The starting design is a 124-residue nanobody that sits against a small zinc-finger domain-containing protein from Bacillota, holding it with CDR1 and CDR3. All structures and binding effects described here come from computation, not from experiment.

Target sequence: MVFCPFCEGQGLICKADIVGKNIQIYICEECDSMWKTPKIEKENCYGFGDFMKEIGLKGLWSELQNVERL

Starting nanobody: QVQLVESGGGLVQAGGSLRLSCAASRRIFVSHNMAWFRQAPGKEREFVAKISSRYGTTTYGDSVKGRFTISRDKGKNTVYLQMDSLKPEDTAVYYCAASGAFSSSTEEEYFKYWGQGTQVTVSS

The two are predicted to dock like this:
Amino acid sequence: MVFCPFCEGQGLICKADIVGKNIQIYICEECDSMWKTPKIEKENCYGFGDFMKEIGLKGLWSELQNVERL
Amino acid sequence: QVQLVESGGGLVQAGGSLRLSCAASRRIFVSHNMAWFRQAPGKEREFVAKISSRYGTTTYGDSVKGRFTISRDKGKNTVYLQMDSLKPEDTAVYYCAASGAFSSSTEEEYFKYWGQGTQVTVSS
């Protein structure tokens, strides 16, 4: 298990694929902080919503597939 | 399942006040922005107020600005909605909701957790 650095040990990091894109992300299932690599640190975090908007999507969990906890 | 539980609803006369509470699990409270929505009969659910997880920043819907105050008690994992100067138009079911702390949206589709709602009725 990999824990989110923002959630006081309460959030778990998932690996997920973005539907309709060839992009894999790592995302906290609770706070929606996300990473482009498995190196999960506060300093290299993105906001899921902001990132998805930049690639033309809404930033909803229904836009993810193959979601699996690390 | 994560649980949000509202309380404090009831019947109040116009011009009166009520305070709603939303008890959240520790997991939700530390990782989510907390918000109130409301739905009057025959209407769509409407954003009322939000308090952000990280900074405690508050946002209000236009119809409640200056009358309603959202706040929280971190020690109790509880969010409050103080409703003052109530109008009959405020009559609705009030819902507590949570969106991930990294969400900035007030649109309901971005809120992942919802309470069951508490009825507020404002008589004229």

Residues are numbered sequentially along each chain, not by an antibody scheme. In CDR1, Arg26 and Arg27 form salt bridges with target Glu8 and Glu30, respectively. Val30 rests on target Glu8 and Gln10, Ser31 fits against target Cys7, Glu30 and Cys31, and His32 hydrogen-bonds to the backbone of target Glu30.

In CDR3, Ala101 and Phe102 make backbone-to-backbone hydrogen bonds with target Cys31, while Glu109 and Tyr110 meet target Lys58 and Leu60. Lys112 pairs with target Asp32, and Tyr113 hydrogen-bonds to target Glu30.

## Mutant 1: F102I

The CDR3 mutation F102I is predicted to be beneficial. Phe102 lies against target Phe6, Cys31, Asp32, Ser33 and Gly47. The smaller isoleucine keeps the packing with Asp32 and Gly47, along with the backbone bond to Cys31. It preserves a nonpolar side chain here, but the contacts do not explain the gain. This becomes the best design so far.

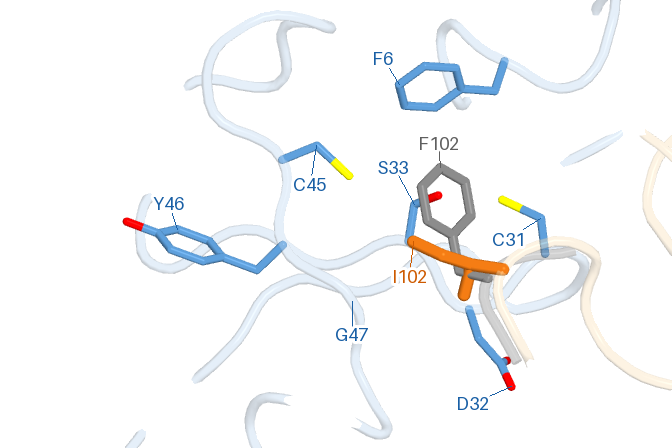
F102I, with the old side chain in gray, the new one in orange, and target residues including Phe6, Cys31, Asp32 and Gly47 in blue. The close-ups each come from a single predicted structure, whose polar contacts are dashed; some don't hold up in repeat predictions, and the text doesn't count them.

## Mutant 2: I102H

With I102H at the same position, computed binding goes down. Histidine keeps isoleucine's contacts and adds packing and a hydrogen bond with target Ser33. One possible reading is that the new bond does not repay the cost of taking a polar ring out of water. Ile102 stays.

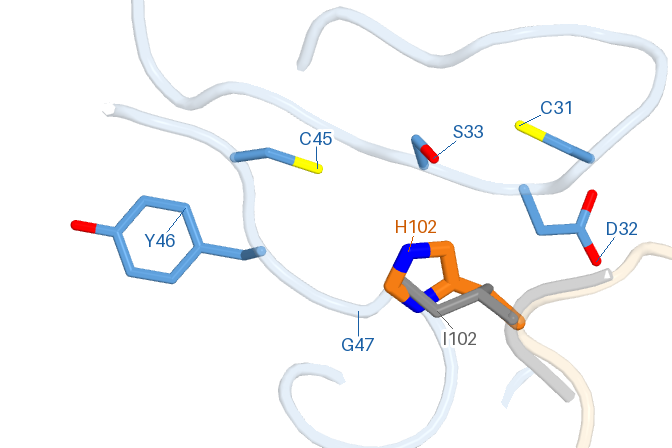
I102H beside target Cys31, Asp32, Ser33 and Gly47.

## Mutant 3: V30R, S99I, A101F, K112R

Combining V30R in CDR1 with S99I, A101F and K112R in CDR3 is predicted to be strongly deleterious. The mutant has no reliable modelled position on the target, so only the old contacts offer clues. Lys112 bonds to the backbone of target Glu29 and Glu30 while pairing with Asp32, a geometry arginine may not reproduce. Larger side chains in place of Val30 and Ala101 could also crowd the interface. The set is dropped.

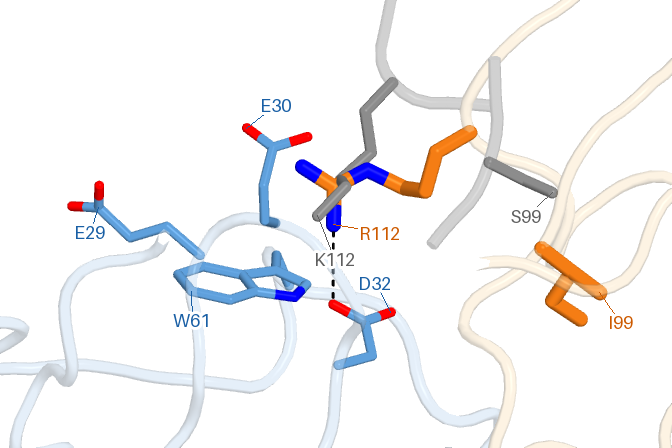
K112R and S99I, with target Glu29, Glu30, Asp32 and Trp61.

## Mutant 4: R27G, S31D, R54T, Y113R

R27G, S31D, R54T and Y113R span all three CDRs, and together they underperform badly in silico. No dependable complex emerges. The mutations replace two polar partners of target Glu30, Arg27 and Tyr113, and put a potentially repulsive aspartate where Ser31 meets that glutamate. Arg54 in CDR2 only grazes the target. The effects cannot be separated, and none of the four is kept.

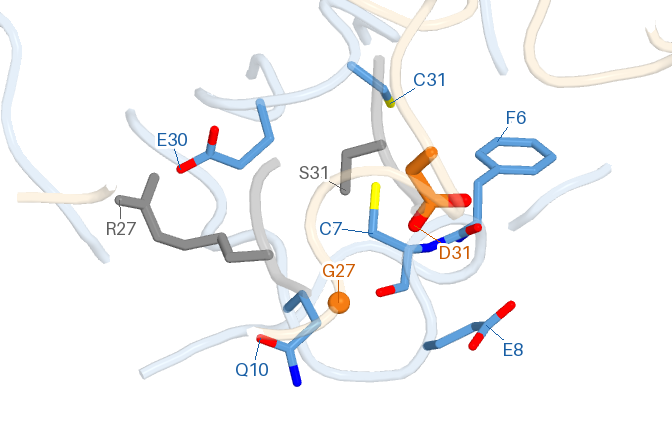
S31D and R27G laid onto the earlier design's pose, near target Cys7, Gln10 and Glu30.

## Mutant 5: S99T, I102F

The CDR3 pair S99T and I102F is predicted to be neutral. The restored ring adds packing with target Phe6, Cys31, Ser33 and Cys45, while binder position 99 makes no lasting contact as either serine or threonine. Since phenylalanine trails isoleucine in the starting background, Thr99 may be compensating indirectly. The F102I design remains the best so far.

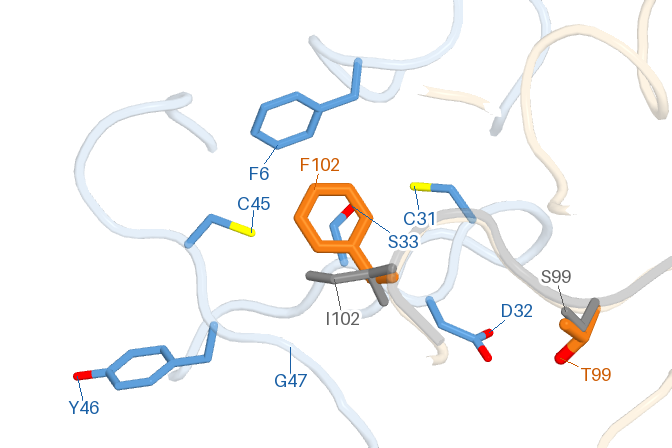
I102F and S99T, with target Phe6, Cys31, Ser33 and Cys45.

## Mutant 6: M34I, I102F, S103T, F111Y

A mutant carrying M34I in CDR1 and I102F, S103T and F111Y in CDR3 outperforms the best design so far in silico. Where Ser103 has no persistent partner, Thr103 hydrogen-bonds to target Asp32 and nestles against Asp32 and Gly49. Phe102 regains its broad footprint, and binder Ser31 picks up contact with target Cys31. Binder positions 34 and 111 have no stable target contact before or after.

Threonine offers a hydroxyl for the acid and a methyl for packing, which makes it a plausible contributor, but its effect is not isolated. All four mutations are carried forward.

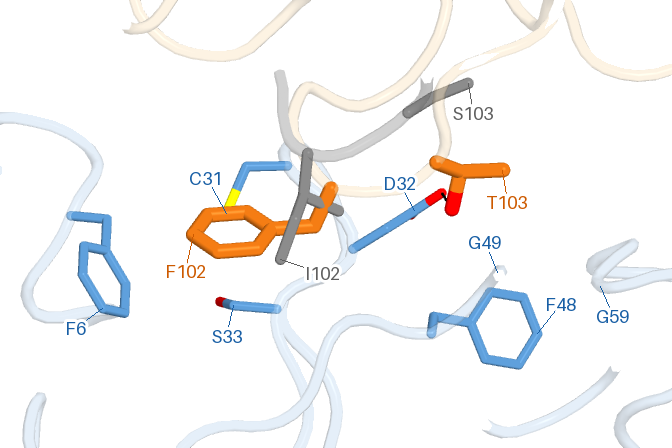
I102F and S103T, with target Phe6, Cys31, Asp32 and Gly49.

## Mutant 7: S31W, H32Y, A101S, T103Y

Computed binding falls sharply with S31W and H32Y in CDR1 plus A101S and T103Y in CDR3. The mutant cannot be placed with any certainty. The four original residues all meet the target stretch from Glu30 to Asp32, and three become larger aromatics, which may not fit so close to that backbone. Mutant 6 remains the best design so far.

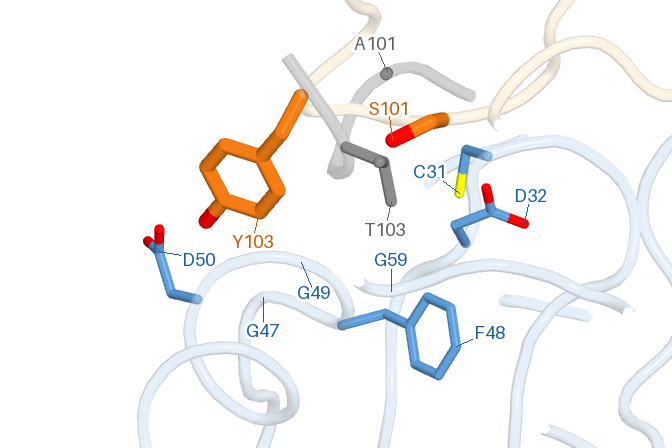
T103Y and A101S near target Cys31, Asp32 and Gly49.

## Mutant 8: S31I, H32Y

With the CDR1 pair S31I and H32Y, the nanobody is predicted to bind far worse, and its placement is unresolved. Isoleucine may be too bulky for serine's spot against target Cys7, Glu30 and Cys31. Tyrosine, meanwhile, lacks the ring nitrogens that could support histidine's bond to the target Glu30 backbone. Either could be responsible, and both are discarded.

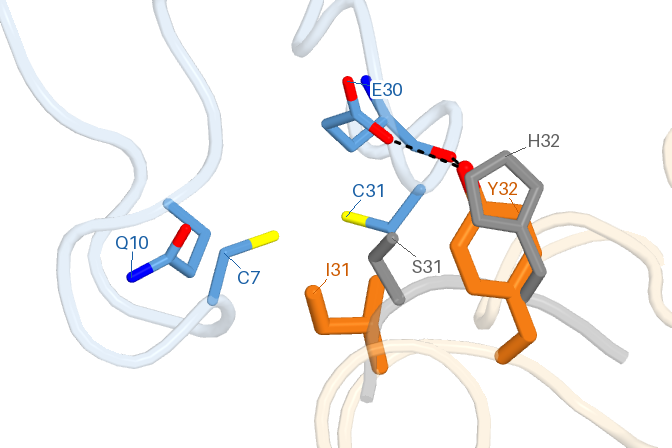
S31I and H32Y beside target Cys7, Gln10, Glu30 and Cys31.

## Mutant 9: Y113R

Y113R alone, at the end of CDR3, is predicted to be highly deleterious. Tyr113 hydrogen-bonds to target Glu30, and arginine might seem a natural partner for that acid, yet no convincing bound arrangement results. Tyrosine's shape and hydroxyl position probably matter more than an opposite charge, so it stays. This mutation could also be enough to account for mutant 4.

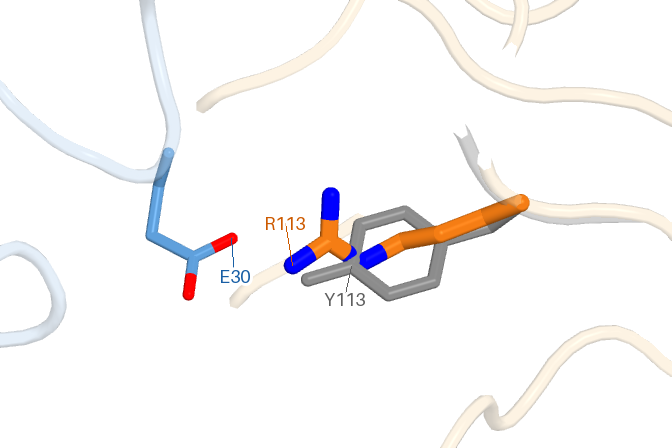
Y113R laid onto the earlier design's pose, next to target Glu30.

## Mutant 10: R27N, E109V

Pairing R27N in CDR1 with E109V in CDR3 sends computed binding steeply down and leaves the pose uncertain. Arg27 forms a salt bridge with target Glu30, and Glu109 forms another with target Lys58. Neutral replacements can sustain neither, which may explain the loss. Both charged residues stay.

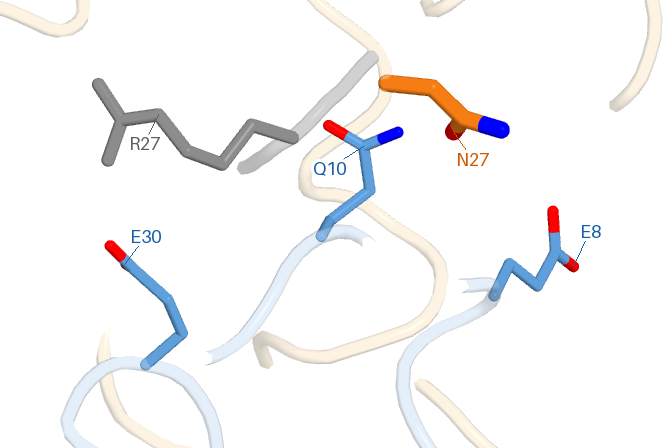
R27N overlaid on the earlier design's pose, with target Glu8, Gln10 and Glu30.

## Mutant 11: Y110L, Y113H

Replacing two CDR3 tyrosines, through Y110L and Y113H, gives a mutant that greatly underperforms in silico, without a trustworthy pose. Tyr110 hydrogen-bonds to the backbone of target Lys58 and lies along Lys58, Gly59 and Leu60. Leucine has neither its ring nor its hydroxyl, and the shorter His113 may fail to reach target Glu30. Neither mutation is kept.

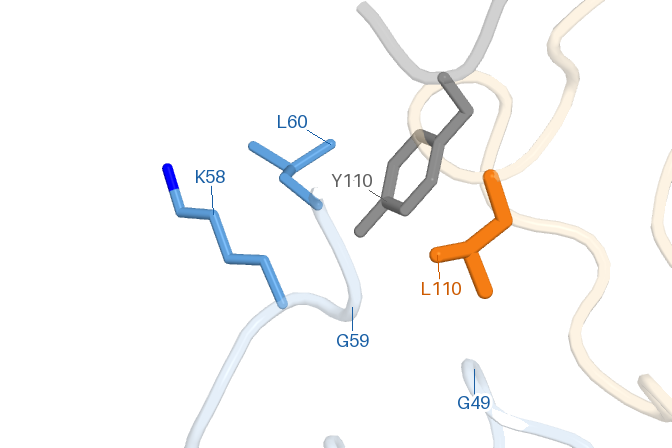
Y110L beside target Lys58, Gly59 and Leu60.

## Mutant 12: E109R

The CDR3 charge reversal E109R is predicted to make binding much worse. Glu109 pairs with target Lys58 and leans on Leu60, whereas the mutant settles into no clear position. The likely cause is that a salt bridge gives way to two neighboring positive charges, though added bulk could also matter. Glu109 is retained.

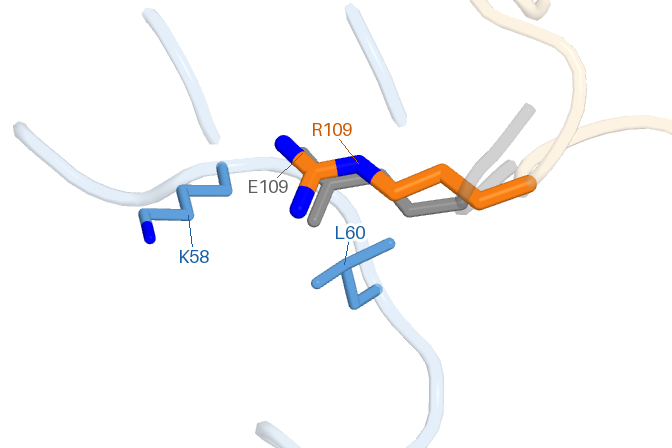
E109R with target Lys58 and Leu60.

## Mutant 13: S31H, F102N

S31H in CDR1 and F102N in CDR3 together cause a large drop in computed binding, leaving no reliable view of the new contacts. Both original residues touch target Cys31. Histidine may crowd the serine site, while asparagine puts a polar group where phenylalanine and isoleucine offer nonpolar surface. That echoes I102H, although here the blame may be shared. The pair is set aside.

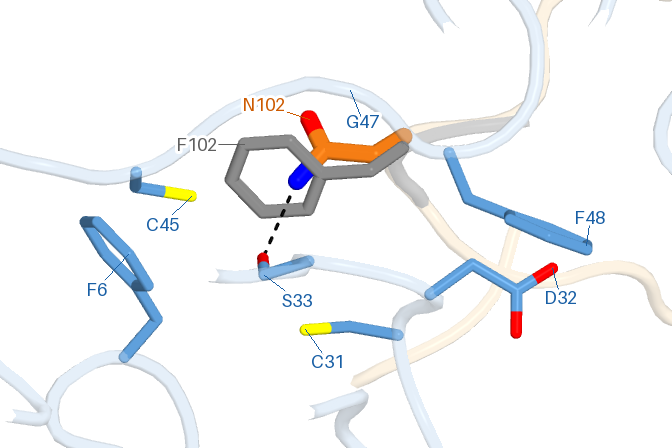
F102N among target Phe6, Cys31, Asp32, Ser33 and Gly47.

## Mutant 14: G100I, E109Q

The CDR3 combination of G100I and E109Q is predicted to be severely deleterious, and the complex is poorly defined. Gly100 just brushes target Glu30, Cys31 and Asp32, so a branched side chain could clash there or distort the loop. Gln109 keeps glutamate's size but loses the charge that attracts target Lys58. Neither goes forward.

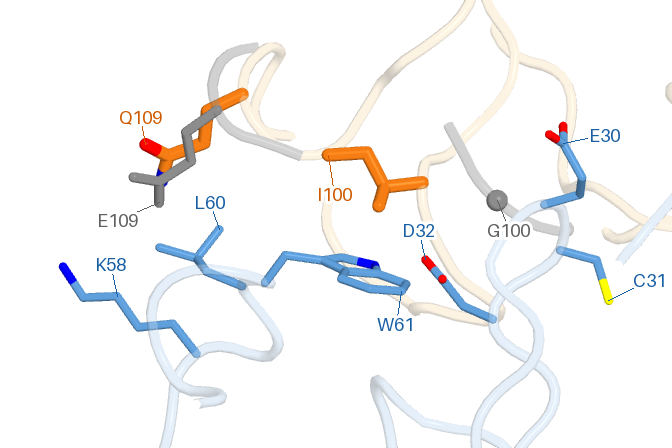
G100I and E109Q, with target Glu30, Cys31, Asp32, Lys58 and Leu60.

## Mutant 15: R54L, G100I, F102V, Y110R

With R54L in CDR2 and G100I, F102V and Y110R in CDR3, predicted binding is far weaker, and no credible pose is found. Arg54 has no regular target partner in the best design so far, so suspicion falls on CDR3. There the mutant adds bulk at Gly100 and removes the rings that meet target Phe6 and Leu60. Mutant 6 still stands.

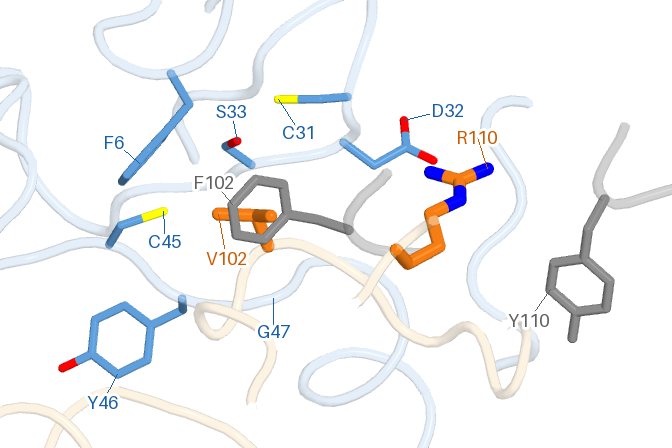
F102V and Y110R, with target Phe6, Cys31, Asp32 and Gly47.

## Mutant 16: S31N, R54Y, F102P, E109D

S31N, R54Y, F102P and E109D, spread over the three CDRs, underperform by a wide margin in silico. The new contacts cannot be established. Proline has no backbone NH, so it could disrupt the pairing with target Cys31. Asp109 may be too short for target Lys58, and Asn31 too large for serine's place. All four are dropped.

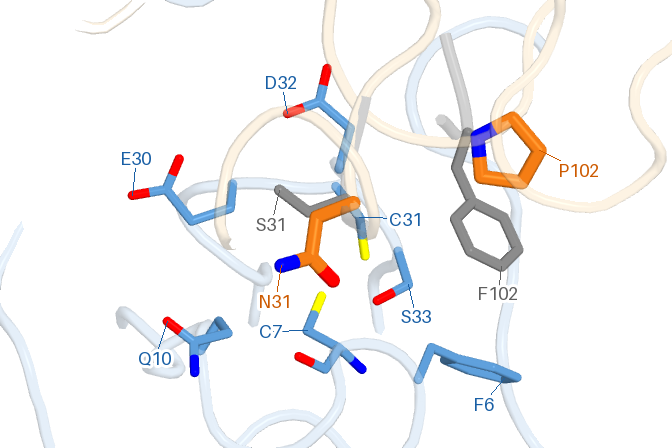
F102P and S31N laid onto the earlier design's pose, near target Phe6, Cys7, Glu30 and Cys31.

## Mutant 17: S99I, S104N

With S99I and S104N in CDR3, computed binding goes up. Neither serine has a consistent target contact, nor does Ile99, and Asn104 only skims target Lys53. The contacts therefore do not explain the gain, though an effect on loop shape is possible. Both mutations are kept.

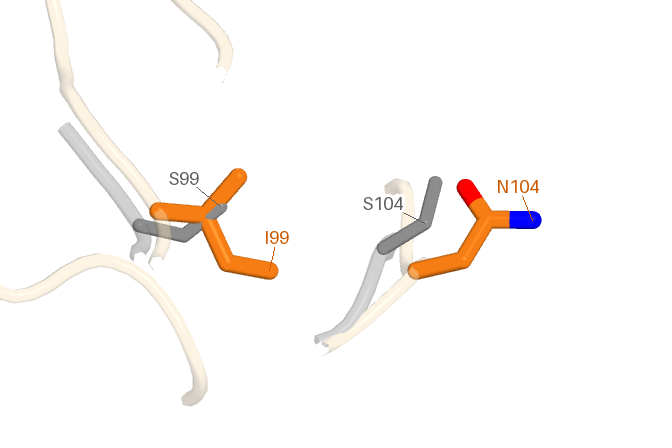
S104N and S99I, with no target residue close enough to be drawn.

## The final design

Mutant 17 is the best overall. It differs from the start by M34I, S99I, S103T, S104N and F111Y and is predicted to bind far better, although its modelled interface is only moderately certain.

Final nanobody: QVQLVESGGGLVQAGGSLRLSCAASRRIFVSHNIAWFRQAPGKEREFVAKISSRYGTTTYGDSVKGRFTISRDKGKNTVYLQMDSLKPEDTAVYYCAAIGAFTNSTEEEYYKYWGQGTQVTVSS

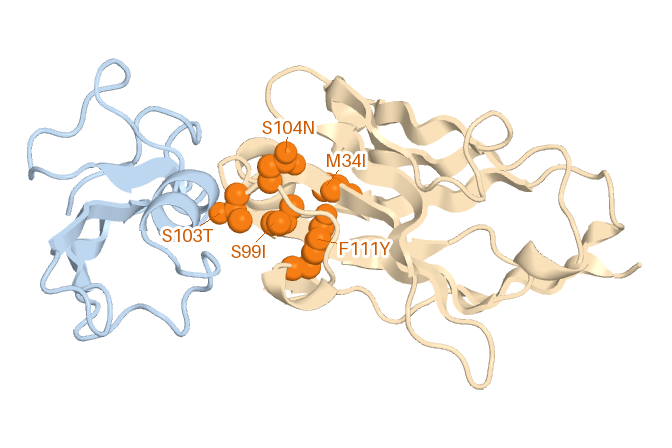
The final complex, with the target in pale blue, the binder in pale orange, and side chains that differ from the start as orange spheres.

## What this target wants

The predictions favor a binder that surrounds the target's acidic Glu29 to Asp32 stretch with well-placed polar groups. Binder Arg27, His32 and Tyr113 engage target Glu30, binder Thr103 and Lys112 engage target Asp32, and the backbone of Ala101 and Phe102 pairs with target Cys31. Binder position 102 does best with a sizeable nonpolar side chain, either phenylalanine or isoleucine. A second patch, target Lys58 to Leu60, is suited by an acid at binder position 109 and a tyrosine at 110.

The clearest things to avoid, each tested alone, are arginine at binder positions 109 or 113 and histidine at 102. Combined mutants also suggest keeping Ser31 and Gly100 small and leaving the salt bridges intact. The mutations that survive all lie at positions with no stable target contact at the start, so the predictions favor preserving the central contacts and tuning the residues around them.